# Redesigning a minibinder against ribosomal protein S3ae

The surface this binder covers combines a helix near the target's N-terminus, bearing an exposed tryptophan, with strands that offer hydrophobic, hydroxyl and charged side chains. The target is 30S ribosomal protein S3ae from Candidatus Altarchaeota, and the 90-residue binder meets it with two helices.

Target: MAKKTVTSWKSKKLYILQAPDNFDKKEIGTTLSADPEKLAGRTVQVSLGDLMNDRSKNYLNLRFEVYDVKGDKALTRFKKFFIPTGYLRSKVRKKTLKIDYGREMEVEGDMMRFKIMVLSRHKVSEVQKADIKKSITRILEKHTDSRDKVLQAALFGKLGTEIYKDIKKICPVTRVEVYQIEMLR

Starting binder: SREEEKRRRRRRLYRNMRGLIRLYREEEGEDPSAEVVGLMFLMLAHGFGESRFLTEEELSRVLKRALREEGVDVPDEEIRRIVREAKAAA

The predicted pose of the binder on its target:
Amino acid sequence: MAKKTVTSWKSKKLYILQAPDNFDKKEIGTTLSADPEKLAGRTVQVSLGDLMNDRSKNYLNLRFEVYDVKGDKALTRFKKFFIPTGYLRSKVRKKTLKIDYGREMEVEGDMMRFKIMVLSRHKVSEVQKADIKKSITRILEKHTDSRDKVLQAALFGKLGTEIYKDIKKICPVTRVEVYQIEMLR
Amino acid sequence: SREEEKRRRRRRLYRNMRGLIRLYREEEGEDPSAEVVGLMFLMLAHGFGESRFLTEEELSRVLKRALREEGVDVPDEEIRRIVREAKAAA
């Protein structure tokens, strides 16, 4: 058994997992396979901090999925980013109202799921909540023409800031966080 | 700087070694033997030139840490042999 397993693994080839073009095709991991056709569908998770060599971004996690192989490179596409629940909870103080917003929408022909959290230390009426959600929807609909641009805007805080600036016209809020974007098939 | 580069290379080697251990468990349903660990480590250390850039002591620490974090038992004598092979093959 051990000798057969060693022989099998010795025959495997090393593949470098490569991030998409919008992450500068950076190396994000390695894997082994005897058959490059078996690589499709494998996933890898890295922090944005690792991608950028910036530890302040370690709280942002990215998941990539292999879709093709060229030579010794396994090419990946974006699947998901998220902020861990523990990190998000550390930003929520006592007596903080949380408005959770989720929306699936088509961006450049791909279905994407957005999860956004709005925090307020003030009471928010049901009318204000509805207006907040309408505002978020309207803003997201401005970002349907480029998958890569809306992802960058979310990862680097521009989308959250854009939403915050619009929502503060409705009621005082303390924070807007785009905490997850997921590719749905 | 050279120290930043060493830290980057150690972090990469550590991450990739843990990734291969996990892949092995997924495919084989068991922990890799010392021989398989050696094969994985050699492939990684050569694939990125880590064996030329890092000292035996640094390679040993990375391998020990990766094995400990994954809960894979490899005797210290075998770890020394694996690291020497990775350095010698460079």
């Amino acid at each position: 058994m051990a000798k057969k397993t060693v022989t099998s693994w010795k025959s495997k080839k090393l593949y470098i997992l490569q991030a998409p073009d919008n992450f500068d095709k950076k190396e994000i991991g390695t894997t082994l396979s005897a058959d490059p056709e078996k690589l499709a569908g494998r996933t890898v998770q890295v922090s944005l901090g690792d991608l950028m060599n910036d530890r302040s971004k370690n709280y942002l996690n990215l998941r990539f999925e292999v879709y093709d192989v060229k030579g010794d490179k396994a090419l990946t596409r974006f699947k998901k980013f998220f902020i861990p629940t523990g990190y998000l909870r550390s930003k929520v103080r006592k007596k903080t109202l949380k408005i959770d917003y989720g929306r699936e929408m088509e961006v450049e022909g791909d279905m994407m799921r957005f999860k956004i959290m709005v925090l307020s230390r003030h009471k928010v009426s049901e009318v204000q909540k509805a207006d907040i959600k309408k505002s978020i929807t309207r803003i997201l609909e401005k970002h349907t023409d480029s998958r890569d641009k809306v992802l960058q805007a979310a990862l680097f805080g521009k989308l959250g800031t854009e939403i915050y600036k619009d929502i503060k016209k409705i009621c005082p809020v303390t924070r807007v966080e785009v905490y997850q974007i997921e590719m749905l098939r | 700087s050279r120290e930043e580069e060493k830290r980057r290379r150690r972090r990469r080697l550590y991450r990739n070694m843990r990734g291969l251990i996990r892949l092995y468990r997924e495919e084989e349903g068991e922990d890799p033997s010392a021989e398989v660990v050696g094969l994985m480590f050699l492939m990684l250390a050569h694939g990125f030139g880590e064996s030329r850039f890092l000292t035996e002591e640094e390679l040993s620490r990375v391998l020990k840490r990766a094995l400990r974090e994954e809960g894979v038992d490899v005797p210290d004598e075998e770890i020394r042999r694996i690291v020497r092979e990775a350095k010698a093959a460079a």

All structures and outcomes here are computed predictions, untested by experiment. Each variant is built on and compared with the baseline, the best design so far.

## Leu44→Tyr

Can tyrosine replace the binder's Leu44, which rests against target Thr30 from helix 2? The change is expected to reduce affinity. The ring only grazes Thr30, and binder Glu27 and Glu28 lose their packing against target Trp9, suggesting that the bulk unsettles the fit.

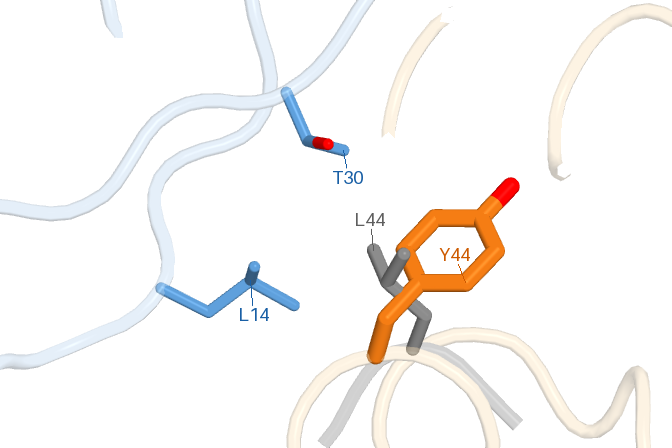
Leu44→Tyr near Leu14 and Thr30, with the old side chain gray, the new one orange and target residues blue. Throughout, dashed lines are the polar contacts of just the one model drawn; a bond that most other predictions lack is treated as absent in the text.

## Arg12→Lys/Leu20→Ile/Glu27→Tyr

In binder helix 1, Arg12 pairs with target Glu27, Leu20 covers target Thr31 and Leu32, and Glu27 touches target Trp9 while pairing with target Lys12 and Arg42. What if all three change? Expected affinity falls sharply, and no reliable pose emerges. Removing the acid's two salt bridges may contribute, but no single change can be blamed.

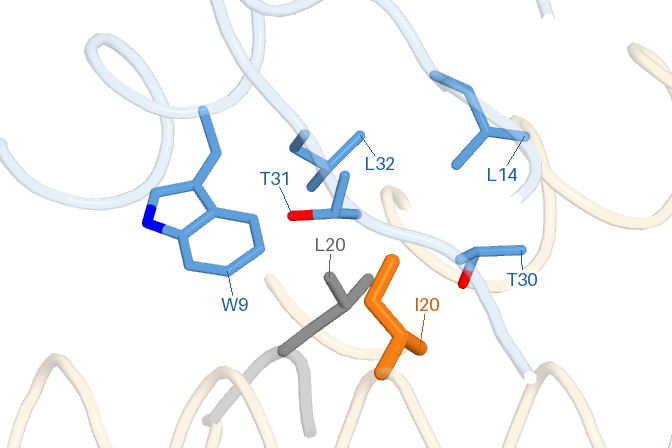
Leu20→Ile beside target Trp9, Thr31 and Leu32.

## Met43→Lys

Binder Met43 lies against target Leu32 from helix 2; how does lysine fare there? It is expected to enhance affinity and enters the baseline. Lys43 keeps that contact, adds packing against target Lys10, and hydrogen-bonds to the backbone of target Lys10 and Lys12. Its amine probably satisfies carbonyls at the end of the target helix, which methionine cannot do.

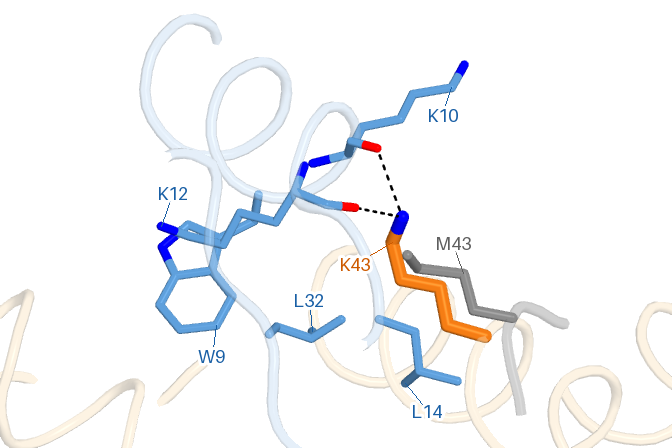
Met43→Lys with target Lys10, Lys12 and Leu32.

## Leu44→Trp

Binder Leu44 now only brushes target Leu14 and Thr30, so what would tryptophan do? A reduction in affinity is expected. The indole makes just slight contact with Thr30; like tyrosine, it seems to add bulk without useful packing.

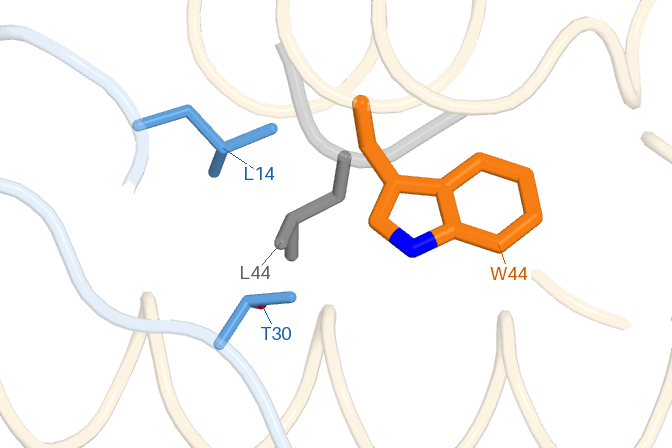
Leu44→Trp near target Leu14 and Thr30.

## Lys43→Leu

What happens when leucine replaces binder Lys43, which touches target Lys10 and Leu32 and bonds to the target backbone? Predicted affinity drops steeply. Leu43 still reaches Leu32 but cannot form those hydrogen bonds, so hydrophobic contact alone appears insufficient here.

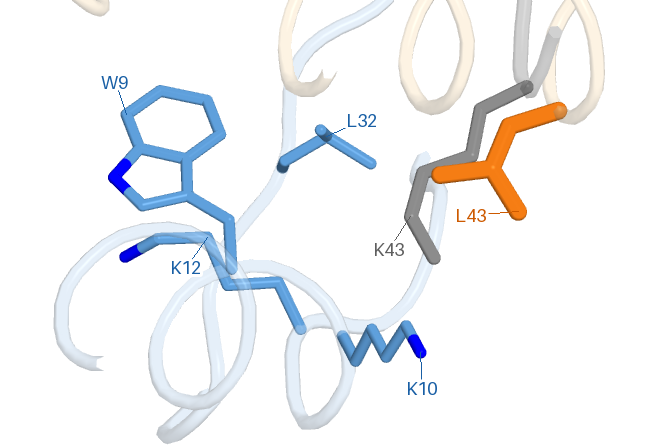
Lys43→Leu with target Lys10, Lys12 and Leu32.

## Leu23→Ile/Glu35→Asp/Leu39→Arg

Binder Leu23 contacts target Trp9, Leu32 and Arg42, Glu35 touches target Val6, and Leu39 touches target Val6 and Lys10. How does the combined change fare? It is expected to reduce affinity greatly, and the complex cannot be modelled with confidence. Arginine near target Lys10 could be repelled, though the changes cannot be separated.

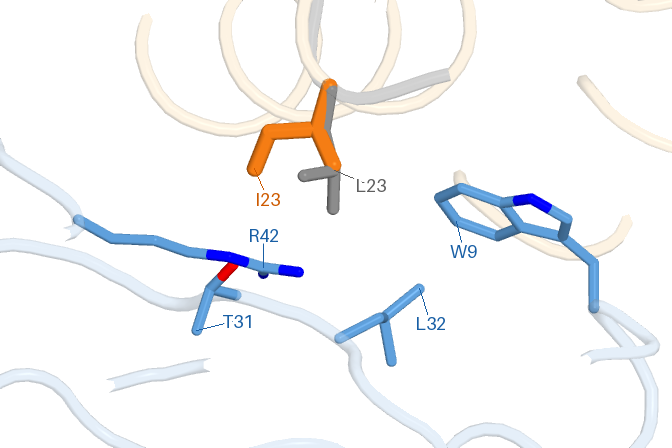
Leu23→Ile among target Trp9, Leu32 and Arg42.

## Arg11→Lys

Does it matter which base supplies binder Arg11's salt bridge to target Asp50? Affinity is expected to stay about the same, and the baseline keeps arginine. Lysine forms the same bridge, so either positive group seems adequate.

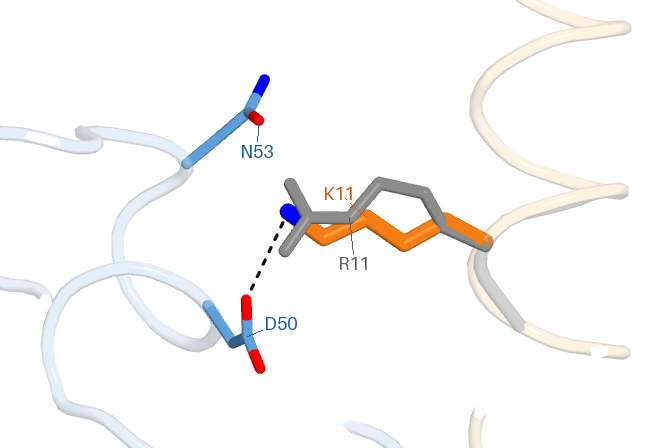
Arg11→Lys near target Asp50 and Asn53, with the old binder laid onto the new pose.

## Leu23→Trp

How does tryptophan suit the site of binder Leu23, among target Trp9, Leu32 and Arg42? A large loss of affinity is expected. Trp23 misses Leu32, while binder Glu27 loses its contact with target Trp9 and its bridge to target Lys12. The ring probably crowds its neighbours.

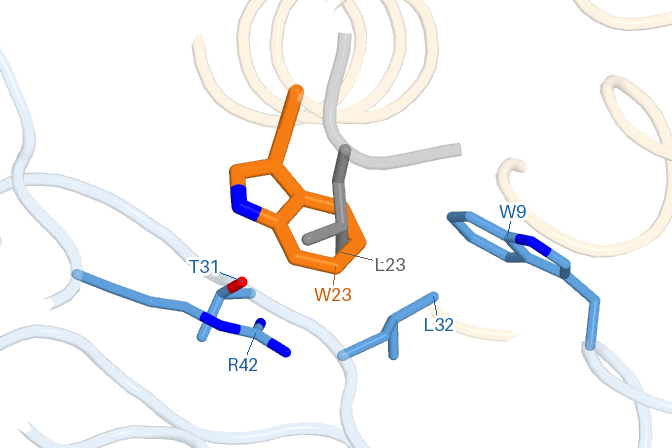
Leu23→Trp among target Trp9, Leu32 and Arg42.

## Glu28→Lys

Binder Glu28 sits against target Thr5 and Trp9 and hydrogen-bonds to the latter; what does reversing its charge do? This is expected to reduce affinity severely, with no dependable pose. Lysine cannot accept a hydrogen bond from the indole, and it brings positive charge toward a lysine-rich helix; either could explain the result.

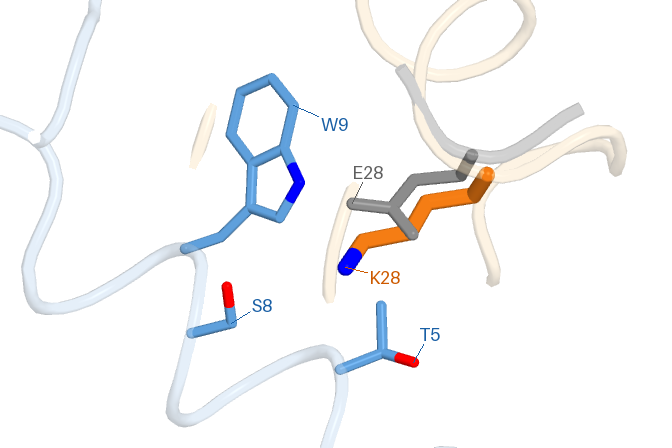
Glu28→Lys beside target Thr5, Ser8 and Trp9.

## Lys43→Tyr

Can tyrosine stand in for binder Lys43, with its bonds to the backbone of target Lys10 and Lys12? Expected affinity is much lower. Tyr43 bonds to both, and to the backbone of target Trp9, but no longer packs against Lys10. Hydrogen bonds alone evidently do not suffice; lysine's charge or slender shape may matter too.

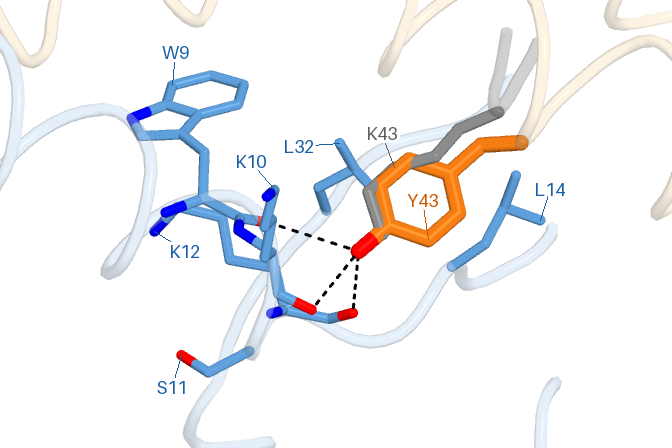
Lys43→Tyr with target Trp9, Lys10, Lys12 and Leu32.

## Leu20→Asn/Leu23→Met/Met40→Leu

Binder Leu20 covers target Thr31 and Leu32, Leu23 meets target Trp9, Leu32 and Arg42, and Met40 touches target Trp9. What follows from changing them together? The variant is expected to reduce affinity substantially. Asn20 only skims the strand and Met23 misses Arg42, while Leu40 still touches Trp9. Thinner hydrophobic packing is a plausible cause.

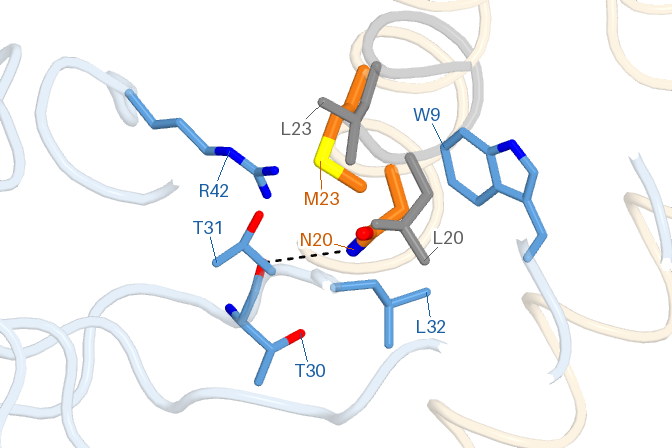
Leu20→Asn and Leu23→Met near target Trp9, Thr31, Leu32 and Arg42.

## Leu23→Met

What does methionine alone do in place of binder Leu23, next to target Trp9, Leu32 and Arg42? It is expected to reduce affinity, though less than the triple change, implying that Asn20 or Leu40 added to that loss. Met23 keeps Trp9 and Leu32 but loses Arg42, apparently offering nothing in exchange for its greater flexibility.

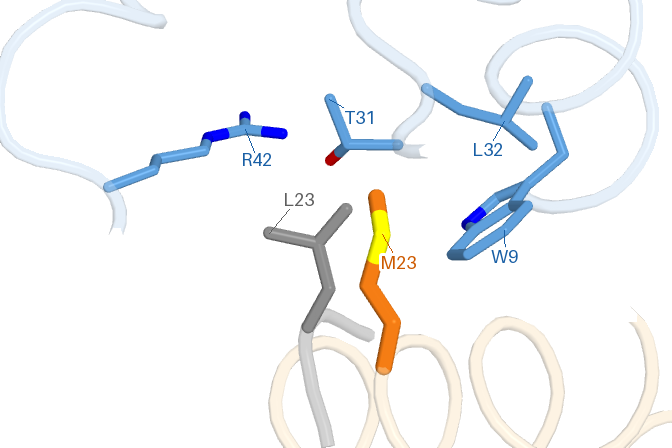
Leu23→Met among target Trp9, Leu32 and Arg42.

## Tyr24→Ile

Binder Tyr24 spans target Thr5 and Trp9; how does isoleucine compare? Lower affinity is expected. Ile24 touches only Trp9, and binder Asn16 loses its hydrogen bonds to target Thr30. The ring's longer reach probably helps seat helix 1.

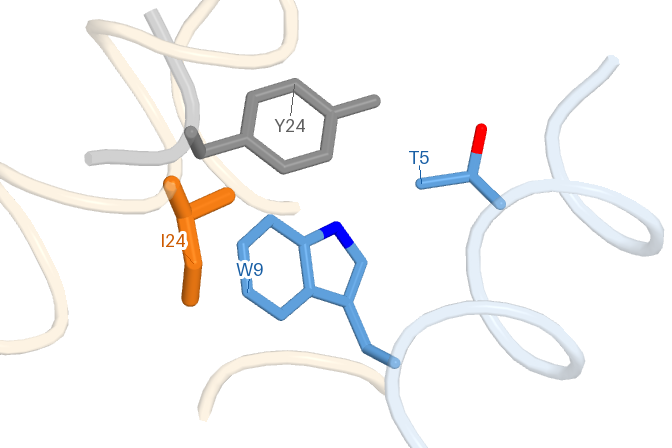
Tyr24→Ile beside target Thr5 and Trp9.

## Glu35→Ile

Binder Glu35 leans on target Val6, so what difference does a hydrophobic side chain make? Little change in affinity is expected, and the baseline stands. Ile35 touches the same valine, suggesting that this contact does not depend on charge.

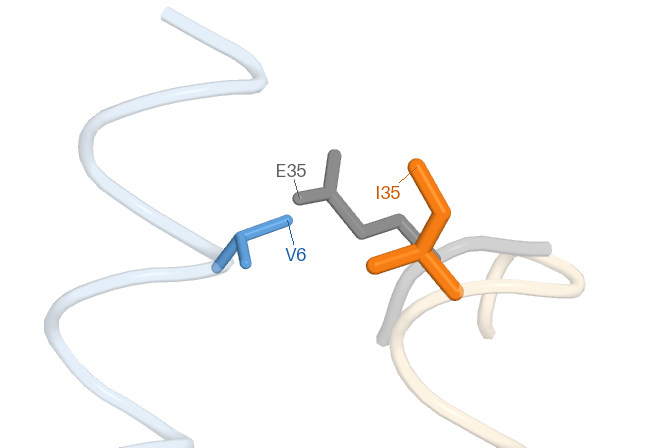
Glu35→Ile beside target Val6.

## Leu39→Val/Phe48→Leu/Glu69→Arg

Binder Leu39 touches target Val6 and Lys10, Phe48 touches target Glu27 and Thr30, and Glu69, in helix 3, has no lasting target contact. What do these changes do together? They are expected to enhance affinity, and all three join the baseline. Val39 meets target Trp9 and Lys10, Leu48 lightly touches target Ile16, Glu27 and Thr30, and Arg69 makes no stable contact. Smaller side chains may let helix 2 settle, but the contacts do not clearly explain the gain or single out a change.

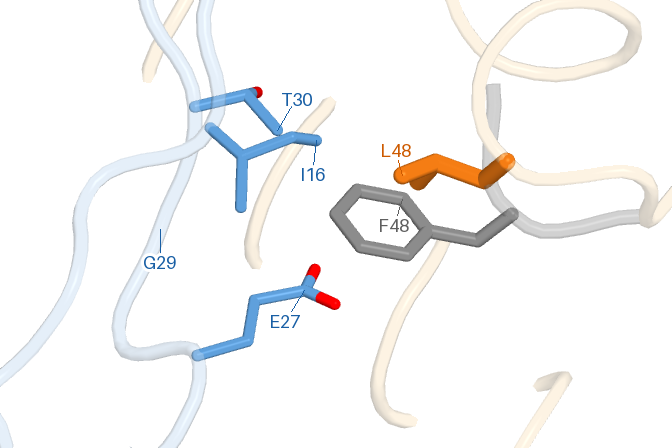
Phe48→Leu near target Ile16, Glu27 and Thr30.

## Leu23→Gln

Binder Leu23 now lies against target Trp9 and Leu32; how does glutamine fare there? This change is expected to enhance affinity and is kept. Gln23 still packs against Trp9 and hydrogen-bonds to target Thr31 and the backbone of target Leu32, while binder Leu48 settles onto target Leu14 and Ile16. The amide probably satisfies polar groups on the strand that the hydrophobic side chains tried here leave unmatched.

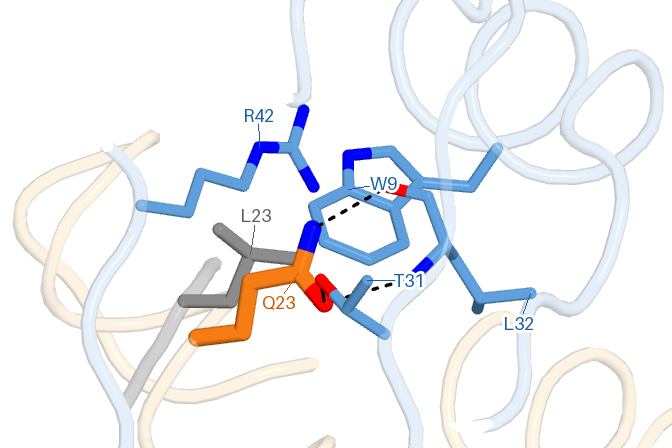
Leu23→Gln with target Trp9, Thr31 and Leu32.

## The resulting design

The best design carries Leu23→Gln/Leu39→Val/Met43→Lys/Phe48→Leu/Glu69→Arg. Its interface is modelled with confidence, and its expected affinity is far above that of the starting binder.

Final binder: SREEEKRRRRRRLYRNMRGLIRQYREEEGEDPSAEVVGVMFLKLAHGLGESRFLTEEELSRVLKRALRREGVDVPDEEIRRIVREAKAAA

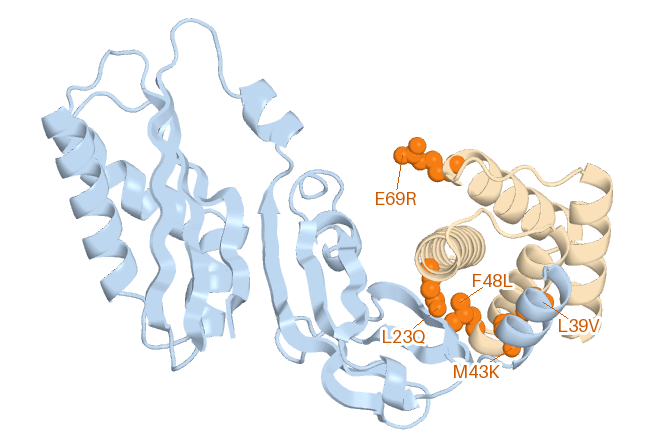
The final complex, with the target pale blue, the binder pale orange and side chains that differ from the start as orange spheres.

## What this target wants

The predictions favor surrounding target Trp9 with binder Gln23, Tyr24, Glu27 and Glu28, keeping the ring at 24 and the acid at 28. They also favor slender polar side chains that both pack and bond to the target backbone: glutamine at binder position 23 and lysine at 43.

Along the target strands, the best model uses binder leucines at 20, 44 and 48 for packing and Asn16 for hydrogen bonds. Binder Arg12 and Glu27 supply salt bridges, though neither was changed alone. Binder position 11 tolerates lysine, and 35 tolerates isoleucine.

The predictions argue against aromatic rings at binder positions 23, 43 and 44, methionine at 23, purely hydrophobic side chains at 43, isoleucine at 24 and lysine at 28.